User: What surface does this antibody Fv cover on its target, a DUF551 domain-containing protein from Enterobacterales?

Target: MEWIKCSERMPEDRSGVLLWDADLEEVISGHYSHKTQLFYHHGHLIENEITHWCMPPQPEFFKLVVASN

Starting Fv: VH: EVQLVQSGAEVKKPGASVKVSCKASGYTFTRHYIHWVRQAPGQGLEWIGGIYTYRGKTKYRRKFQGRVTMTADTSTSTVYMELSSLRSEDTAVYYCTRINDSDGGPAFKYWGQGTLVTVSS VL: DVQVTQSPSSLSASVGDRVTITCRSSQSVQRSYGNNFLSWYLHKPGKAPQLLIYGASNRASGVPDRFSGSGSGTDFTLTISSLQPEDFATYYCLQTYELPYTFGQGTKVEIK

A model of the two together, with the target as the first chain:
């Protein structure tokens, strides 16, 4: 899991990501809209500062399948 | 239906404090800021600040920093704005308001009915 | 801080007139994909402000189609195509591009 600074690169449009809410100092789930250039959580606009994002880690199941082949 | 219902009018003397309430209903209280806007007689609308009701994170316009305190009570879905060291120029109608969740950017769609605060000697 | 200036400060008009109010921001309030964080409000004494237009040009629900907004970047216009008796009020623009959110000084529309 690698946190990406929003100052460096934004997520893909409406992709489900983990967000660092710098005002709350918490990780929340959400997405970025390229249209509005804002972040959303469960359809609600996030008015707080989002400084970092990352792709959620995938379960290890795919690693096990690849290794057994 | 989103509703914001404010406490009644207040009359205060200079140097006192006032605490105005805003009770919210019809939406998930902890997922939105409540903002405060005022209008003094003969003046325009002025944004004071806002509170994110989850964990009570506040943002204030600089001129009110140090005199305004916003708090939230999630058990009653109520926000409070307290303004201290009142002056006659603080006489105004105070509104609580909440943004629209539109794709067109934030705009104040939902408004309380307003609370007149009068500061007189 | 972003400053927002309305013009004119007041105007006199008759029912049926076309009314145009402008709003100019001290810096762009437009995001890179074209959205403008500029909204328009109607305000009458004793009542809460009413959202008319958001995103510079989107009419809020329940707002009559005689109200329209246009513009981008720093220059915005509210147009009332045919003024009605209930439209005599003070109008405000608001920028929500960055904190602190700032209103224009208002435009009072009065009966001629």
């Amino acid at each position: 899991m690698e946190w990406i600074k929003c100052s460096e690169r934004m997520p893909e449009d409406r992709s489900g990501v983990l967000l660092w809410d710098a005002d709350l100092e918490e990780v929340i789930s959400g997405h970025y809209s390229h249209k509005t250039q804002l972040f959303y959580h469960h359809g609600h606009l996030i008015e707080n500062e989002i400084t970092h994002w990352c792709m959620p880690p995938q379960p290890e199941f795919f690693k096990l399948v690849v290794a057994s082949n | 239906e989103v509703q914001l219902v404010q406490s009644g009018a207040e009359v205060k003397k200079p140097g006192a404090s006032v605490k105005v309430s805003c009770k919210a209903s019809g939406y998930t209280f902890t997922r939105h800021y409540i903002h405060w806007v005022r209008q003094a007689p003969g003046q325009g609308l002025e944004w004071i600040g806002g509170i994110y009701t989850y964990r009570g994170k506040t943002k204030y316009r600089r001129k009110f920093q140090g005199r305004v305190t916003m708090t939230a009570d999630t058990s009653t879905s109520t926000v409070y704005m307290e303004l201290s060291s009142l002056r006659s120029e603080d006489t105004a109608v105070y509104y609580c308001t909440r943004i629209n969740d539109s794709d067109g950017g934030p705009a104040f769609k939902y408004w309380g009915q307003g609370t007149l605060v009068t500061v007189s000697s | 801080d972003v400053q927002v200036t309305q013009s004119p400060s007041s105007l006199s008009a008759s029912v049926g007139d076309r009314v145009t109010i402008t709003c100019r921001s001290s810096q762009s309030v437009q995001r890179s994909y074209g959205n403008n964080f500029l909204s328009w409000y109607l305000h009458k004494p004793g009542k809460a402000p009413q959202l008319l237009i958001y995103g510079a040009s989107n009419r809020a629900s329940g707002v009559p189609d005689r109200f329209s907004g246009s513009g981008s970047g720093t220059d915005f216009t509210l147009t009332i195509s045919s003024l009605q008796p209930e439209d005599f009020a003070t109008y405000y623009c608001l920028q929500t591009y960055e904190l602190p959110y700032t209103f224009g000084q208002g435009t009072k529309v009065e009966i001629k």

Reply: The heavy chain (HC) covers acidic patches at Asp23, Glu26 and Glu47, along with Leu24, His44 and Leu45. The light chain (LC) covers His34 through Leu38. Binder residues always carry HC or LC here, and the rest are the target's. Numbering is sequential along each chain. All structures and binding effects are computed, so however plausible, they remain predictions.

User: What comes of asparagine in place of HC Lys59 and leucine in place of HC Asp101?

Reply: This candidate scores far below the baseline, meaning the best design so far. HC Lys59 in CDR-H2 forms a salt bridge with Asp23, while HC Asp101 in CDR-H3 hydrogen-bonds to His44 and the Leu45 backbone. Asparagine lacks the charge and leucine the polar side chain, so either could be costly, but no reliable pose emerges.

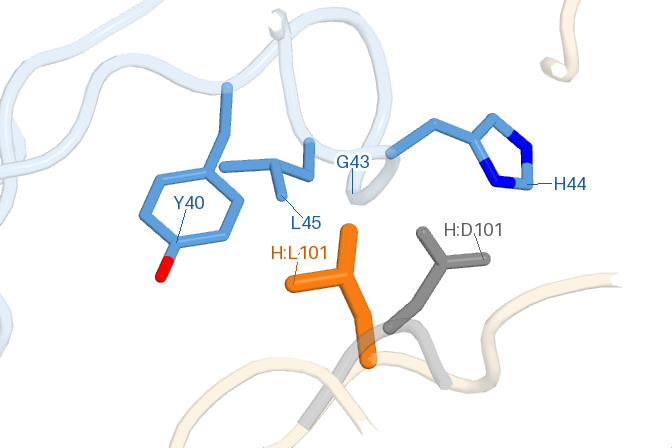
Leucine in place of HC Asp101 near Tyr40, His44 and Leu45, with the old side chain gray, the new one orange and target residues blue. Dashes in these pictures mark polar contacts in a single prediction; only those that persist from model to model count as bonds in the text.

User: And valine in place of HC Tyr33, with arginine in place of HC Tyr52?

Reply: The pair scores far below the baseline. HC Tyr33 in CDR-H1 lies against Glu47 and Asn48, hydrogen-bonding to the latter, and HC Tyr52 in CDR-H2 rests on Leu24. The new arrangement is uncertain, but valine may be too short, and charged arginine may suit a leucine neighbor poorly.

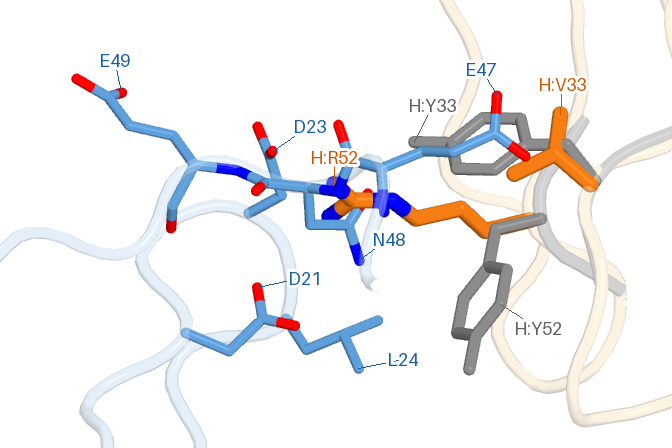
Valine in place of HC Tyr33 and arginine in place of HC Tyr52, laid onto the earlier pose near Leu24, Glu47 and Asn48.

User: What about serine in place of HC Gly104 and threonine in place of LC Ser32?

Reply: It scores about level, so the baseline stays. HC position 104 only grazes Thr36 either way. In CDR-L1, LC Thr32 gives up the hydrogen bonds that serine makes to Gln37, which suggests they are dispensable here.

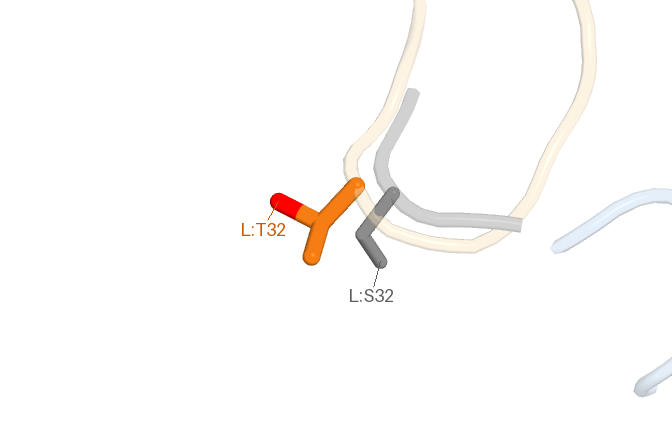
Threonine in place of LC Ser32, with the old binder laid onto the new pose.

User: How about lysine in place of HC Arg31, with arginine in place of both HC Tyr52 and LC Ser32?

Reply: Together they score far below the baseline. The swaps disturb HC Arg31's hydrogen bond to His41 and contact with His44, plus the contacts at Leu24 and Gln37. The candidate cannot be placed with confidence. HC Arg52 recurs from an earlier large drop, making it a suspect, though it is not isolated.

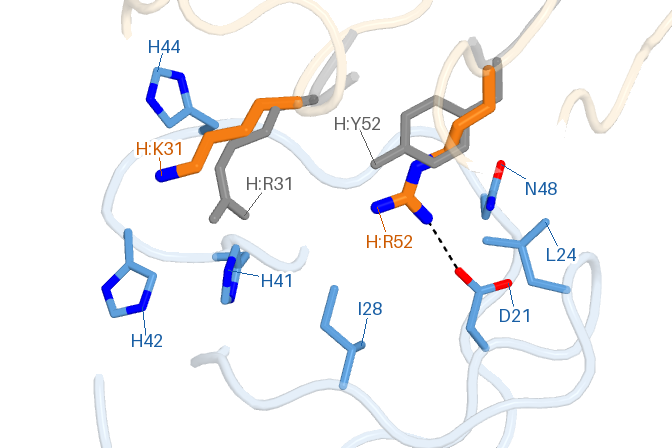
Lysine in place of HC Arg31 and arginine in place of HC Tyr52, near Leu24, His41 and His44.

User: What does tryptophan in place of HC Tyr52 do alongside leucine in place of HC Asp101?

Reply: That scores below the baseline. Tryptophan keeps the Leu24 contact and reaches Ile46, while leucine trades aspartate's hydrogen bonds for packing against Tyr40 and Leu45. The pose shifts, with HC Arg31 leaving His41 and His44 for the backbones of Gly43 and Leu45. The added nonpolar contact apparently does not repay what is disturbed.

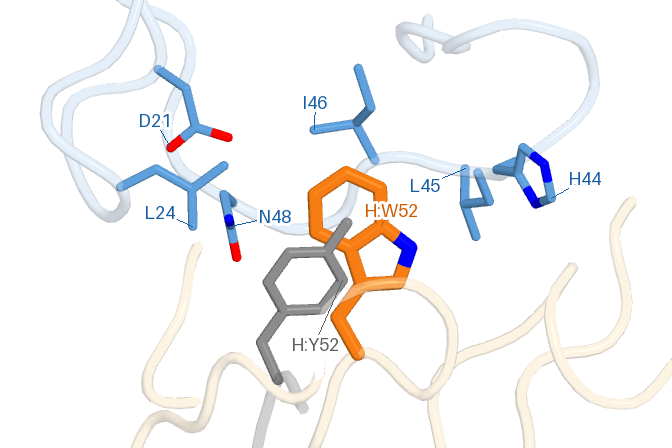
Tryptophan in place of HC Tyr52, near Leu24 and Ile46.

User: And proline in place of HC Ile99, plus threonine in place of LC Tyr33?

Reply: This candidate also scores below the baseline. HC Ile99 sits against Leu45 and Glu47, whereas proline just brushes Glu47. Threonine hydrogen-bonds with the Lys35 backbone and with Gln37 but loses the tyrosine's packing against His34 and Lys35. A looser fit at either site could be responsible.

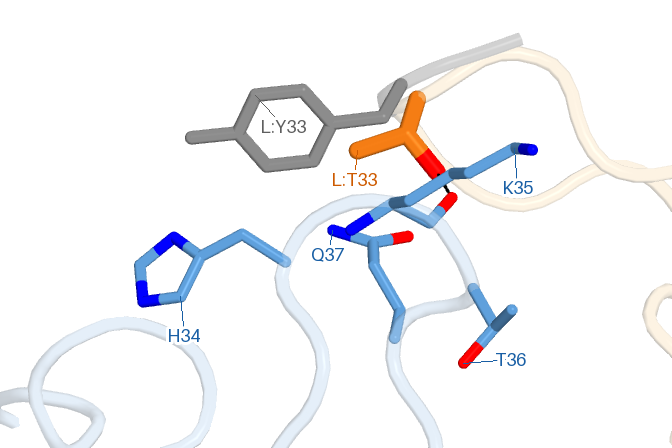
Threonine in place of LC Tyr33, near His34, Lys35 and Gln37.

User: What of tyrosine in place of HC Ser102, proline in place of HC Gly104 and leucine in place of LC Tyr33?

Reply: The trio scores above the baseline and is carried forward. Where serine hardly reaches Tyr40, HC Tyr102 lies against Tyr40 and Gly43 and hydrogen-bonds to His31. HC Pro104 settles onto Thr36. LC Leu33 keeps His34 and Gln37, and its loop gains backbone hydrogen bonds to Gln37. The fuller fit seems to outweigh HC Tyr54 losing its hold on Glu26, though no single swap can take the credit.

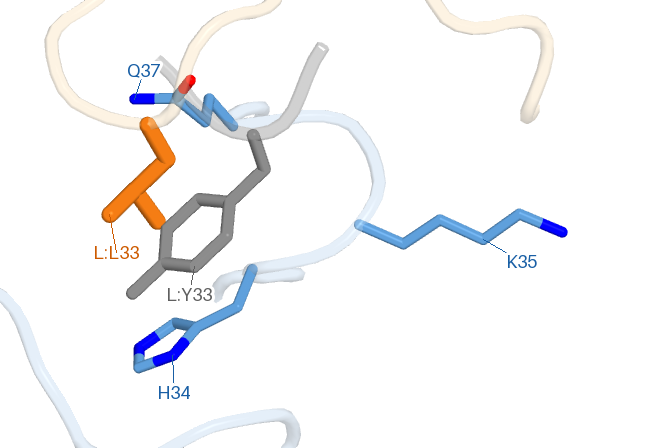
Leucine in place of LC Tyr33, near His34, Lys35 and Gln37.

User: From there, what about histidine in place of HC Lys59, asparagine in place of HC Ile99 and serine in place of HC Tyr102?

Reply: It scores far below the new baseline. No dependable structure results, but the swaps remove the lysine that pairs with Asp23 and the ring that meets His31 and Tyr40. Those seem likelier causes than losing HC Ile99, which by now only skims Leu45 and Glu47.

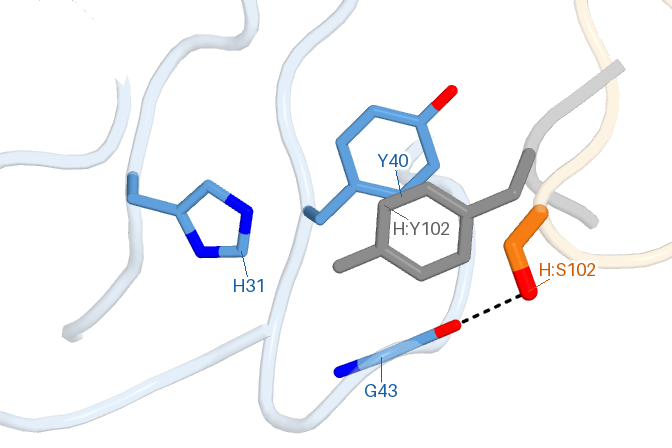
Serine in place of HC Tyr102, near His31, Tyr40 and Gly43.

User: How does lysine in place of HC Arg55 fare alone?

Reply: It scores about even with the baseline and is not adopted. Both residues touch Leu24 and form a salt bridge with Glu26, so either long, positive side chain appears to serve at this CDR-H2 site.

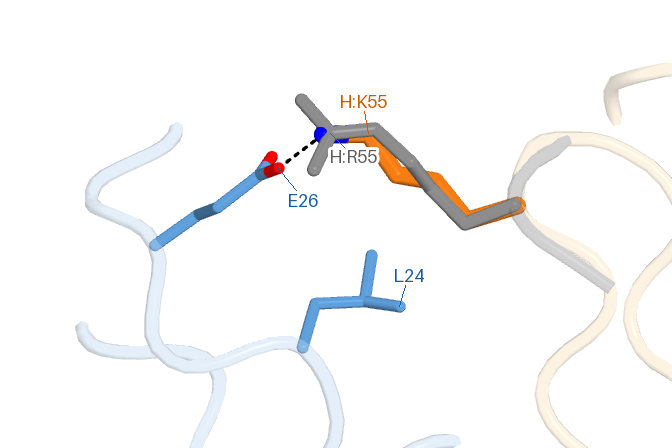
Lysine in place of HC Arg55, near Leu24 and Glu26.

User: And tyrosine in place of HC Lys59 with methionine in place of HC Tyr102?

Reply: These swaps score far below the baseline. Tyrosine cannot form the salt bridge to Asp23, and methionine has no hydroxyl to offer His31. With the pose unresolved, that explanation rests on chemistry alone.

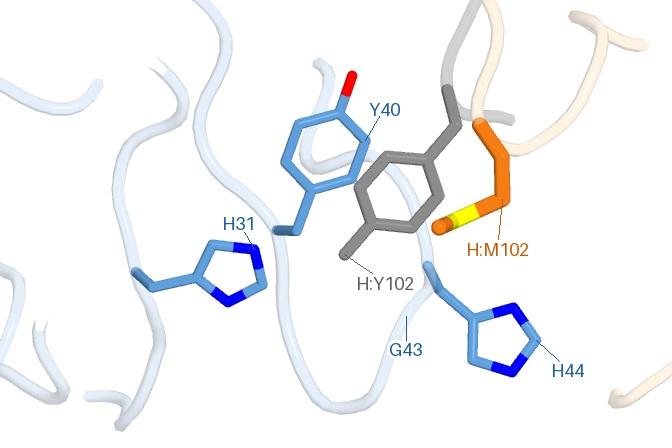
Methionine in place of HC Tyr102, near His31, Tyr40 and Gly43.

User: What happens with alanine in place of HC Pro106?

Reply: The candidate scores above the baseline and replaces it. Alanine largely gives up proline's contact with Leu38, but HC Ile99 regains Leu45, HC Arg31 leans on His41, and LC Arg31 hydrogen-bonds to the Gln37 backbone. Removing a rigid ring from CDR-H3 may let the surrounding loops settle.

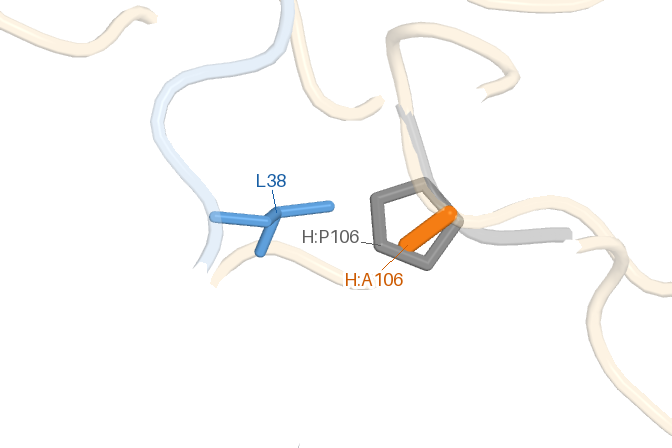
Alanine in place of HC Pro106, near Leu38.

User: What about serine in place of HC Arg31 together with lysine in place of HC Arg55?

Reply: This pair scores above the baseline, and both are kept. HC Ser31 retains His44 but lets go of His41, and HC Lys55 preserves the Glu26 salt bridge. Since lysine alone changes little on an earlier baseline, serine is the likelier contributor, although the contacts do not show why.

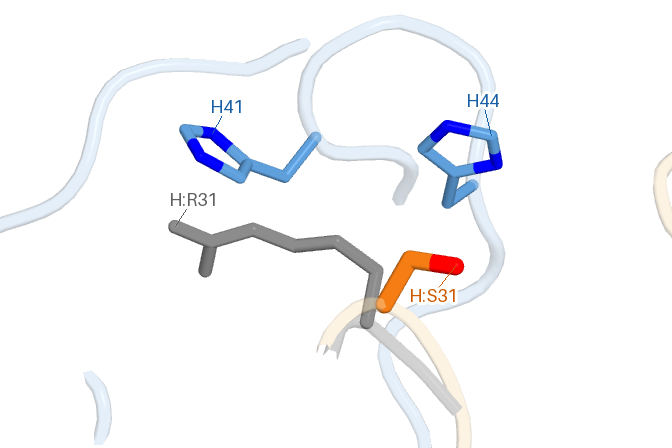
Serine in place of HC Arg31, near His41 and His44.

User: And glutamine in place of HC Tyr33, with histidine in place of LC Asn35?

Reply: The result scores far below the baseline. HC Tyr33 normally covers Glu47 and Asn48, while LC Asn35 hydrogen-bonds to Gln37 and the Lys35 backbone. Losing the aromatic face or crowding the LC loop could each hurt, and there is no trustworthy pose to distinguish them.

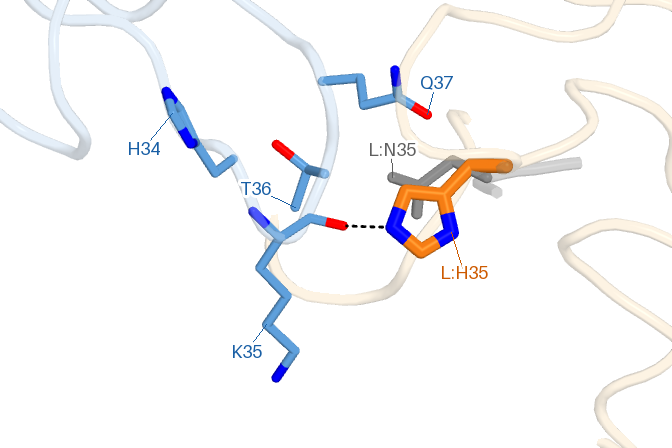
Histidine in place of LC Asn35, near Lys35, Thr36 and Gln37.

User: How do lysine in place of HC Ile99 and threonine in place of LC Asn35 compare?

Reply: They score above the baseline and join it. HC Lys99 lies along Leu45 as isoleucine does and adds a salt bridge to Glu47, while LC Thr35 reproduces asparagine's contacts with Lys35, Thr36 and Gln37. A hydrocarbon stem with a positive tip plausibly suits a leucine beside a glutamate, but neither swap is tested alone.

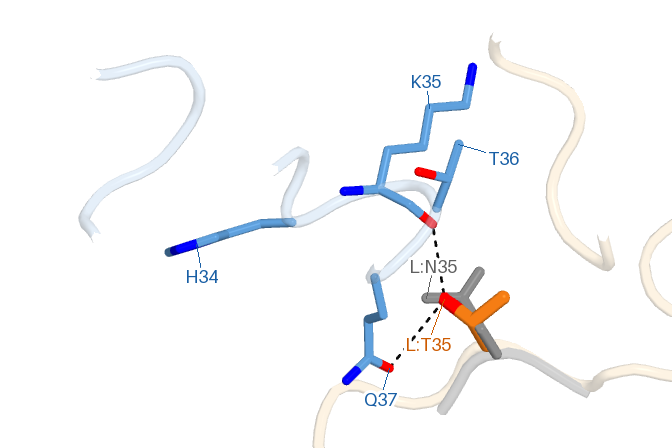
Threonine in place of LC Asn35, near Lys35, Thr36 and Gln37.

User: What of valine in place of HC Tyr52, asparagine in place of HC Tyr54 and isoleucine in place of LC Gly34?

Reply: That candidate scores far below the baseline. Its placement is unclear. Valine may fall short of Leu24, and branched isoleucine may distort the backbone through which LC Gly34 bonds to Gln37. HC Tyr54 has only marginal contact to lose.

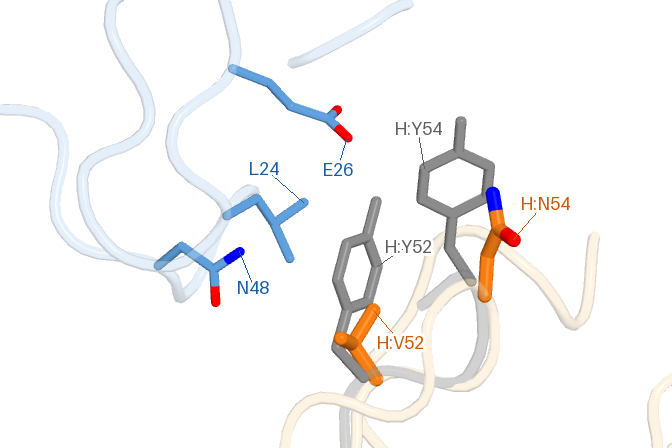
Valine in place of HC Tyr52 and asparagine in place of HC Tyr54, laid onto the earlier pose near Leu24, Glu26 and Asn48.

User: What does methionine in place of HC Tyr102 do by itself?

Reply: Alone, it scores below the baseline. The contacts with His31, Tyr40 and Gly43 give way to a faint touch on Thr36. HC Asp101 gains a backbone hydrogen bond to Tyr40, but that apparently cannot make up for the ring and hydroxyl.

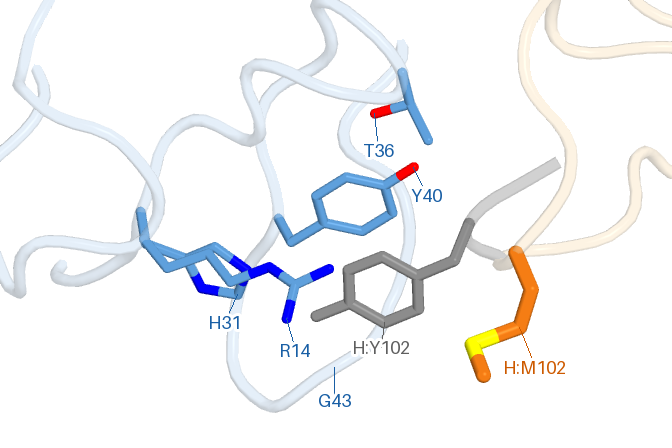
Methionine in place of HC Tyr102, near His31, Thr36, Tyr40 and Gly43.

User: And leucine in place of HC Tyr54?

Reply: The two score about the same, and the baseline stands. Tyrosine only skirts Leu24 and Glu26, and leucine makes no lasting contact, so this position seems to contribute little now.

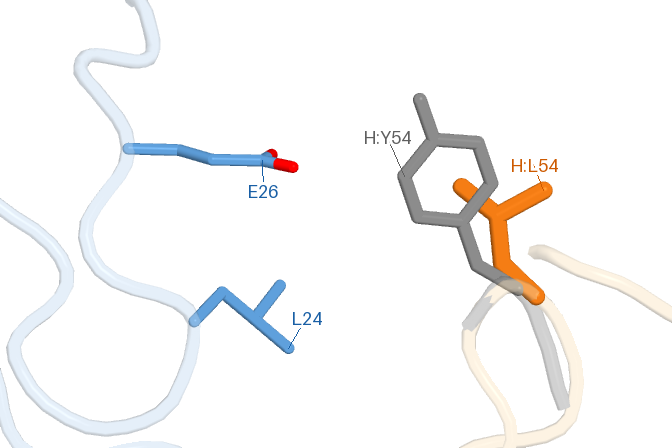
Leucine in place of HC Tyr54, near Leu24 and Glu26.

User: What about methionine in place of HC Tyr102 with asparagine in place of HC Asp103?

Reply: This scores far below the baseline. Methionine loses the same contacts as before, so the larger drop points to HC Asn103. Both aspartate and asparagine scarcely meet Thr36 and Leu38, leaving the difference unexplained by contacts. The charge may matter at longer range or for loop shape.

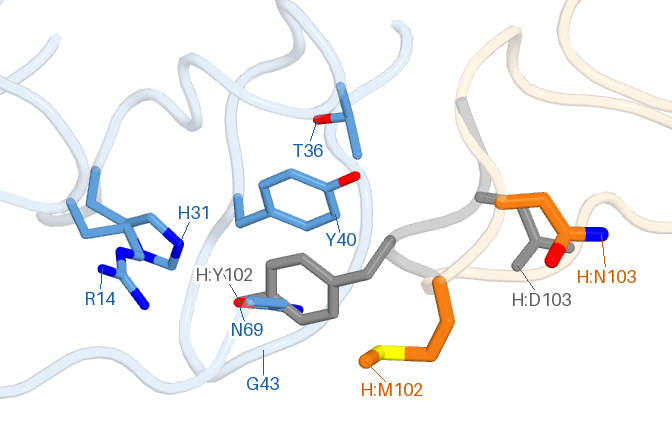
Methionine in place of HC Tyr102 and asparagine in place of HC Asp103, near Arg14, His31, Thr36 and Tyr40.

User: Which design comes out best?

Reply: The one carrying HC Ser31, HC Lys55, HC Lys99, HC Tyr102, HC Pro104, HC Ala106, LC Leu33 and LC Thr35. It scores far above the start, and its interface is predicted with confidence.

Sequence: VH: EVQLVQSGAEVKKPGASVKVSCKASGYTFTSHYIHWVRQAPGQGLEWIGGIYTYKGKTKYRRKFQGRVTMTADTSTSTVYMELSSLRSEDTAVYYCTRKNDYDPGAAFKYWGQGTLVTVSS VL: DVQVTQSPSSLSASVGDRVTITCRSSQSVQRSLGTNFLSWYLHKPGKAPQLLIYGASNRASGVPDRFSGSGSGTDFTLTISSLQPEDFATYYCLQTYELPYTFGQGTKVEIK

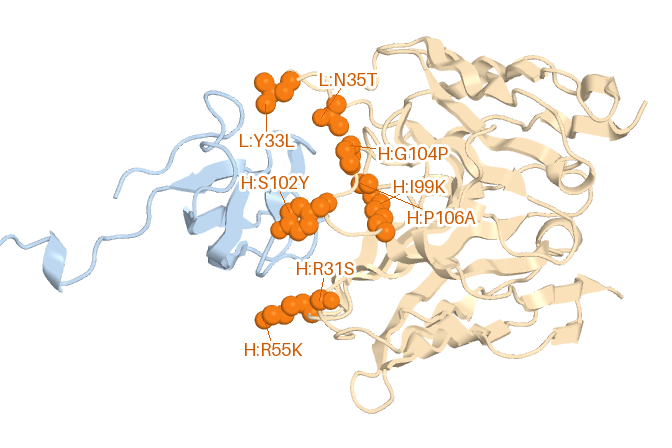
The whole final complex, with the target pale blue, the binder pale orange and side chains that differ from the start as orange spheres.

User: So what does this target want from a binder?

Reply: The predictions favor positive side chains facing its acids: HC Lys59 at Asp23, lysine or arginine at HC position 55 for Glu26, and HC Lys99 at Glu47. They favor tyrosine at HC position 102, against His31 and Tyr40, and, on evidence from combined swaps, at HC positions 33 and 52. HC Asp101 supplies hydrogen bonds to His44 and Leu45, while LC Leu33, LC Gly34 and a compact polar residue at LC position 35 hold Gln37. Small side chains appear to suit HC positions 31 and 106.

The same predictions argue against removing those tyrosines, neutralizing HC Lys59 or HC Asp103, making HC position 101 nonpolar, or adding bulk at LC positions 34 and 35. Most of these warnings come from grouped swaps, so the individual costs remain uncertain.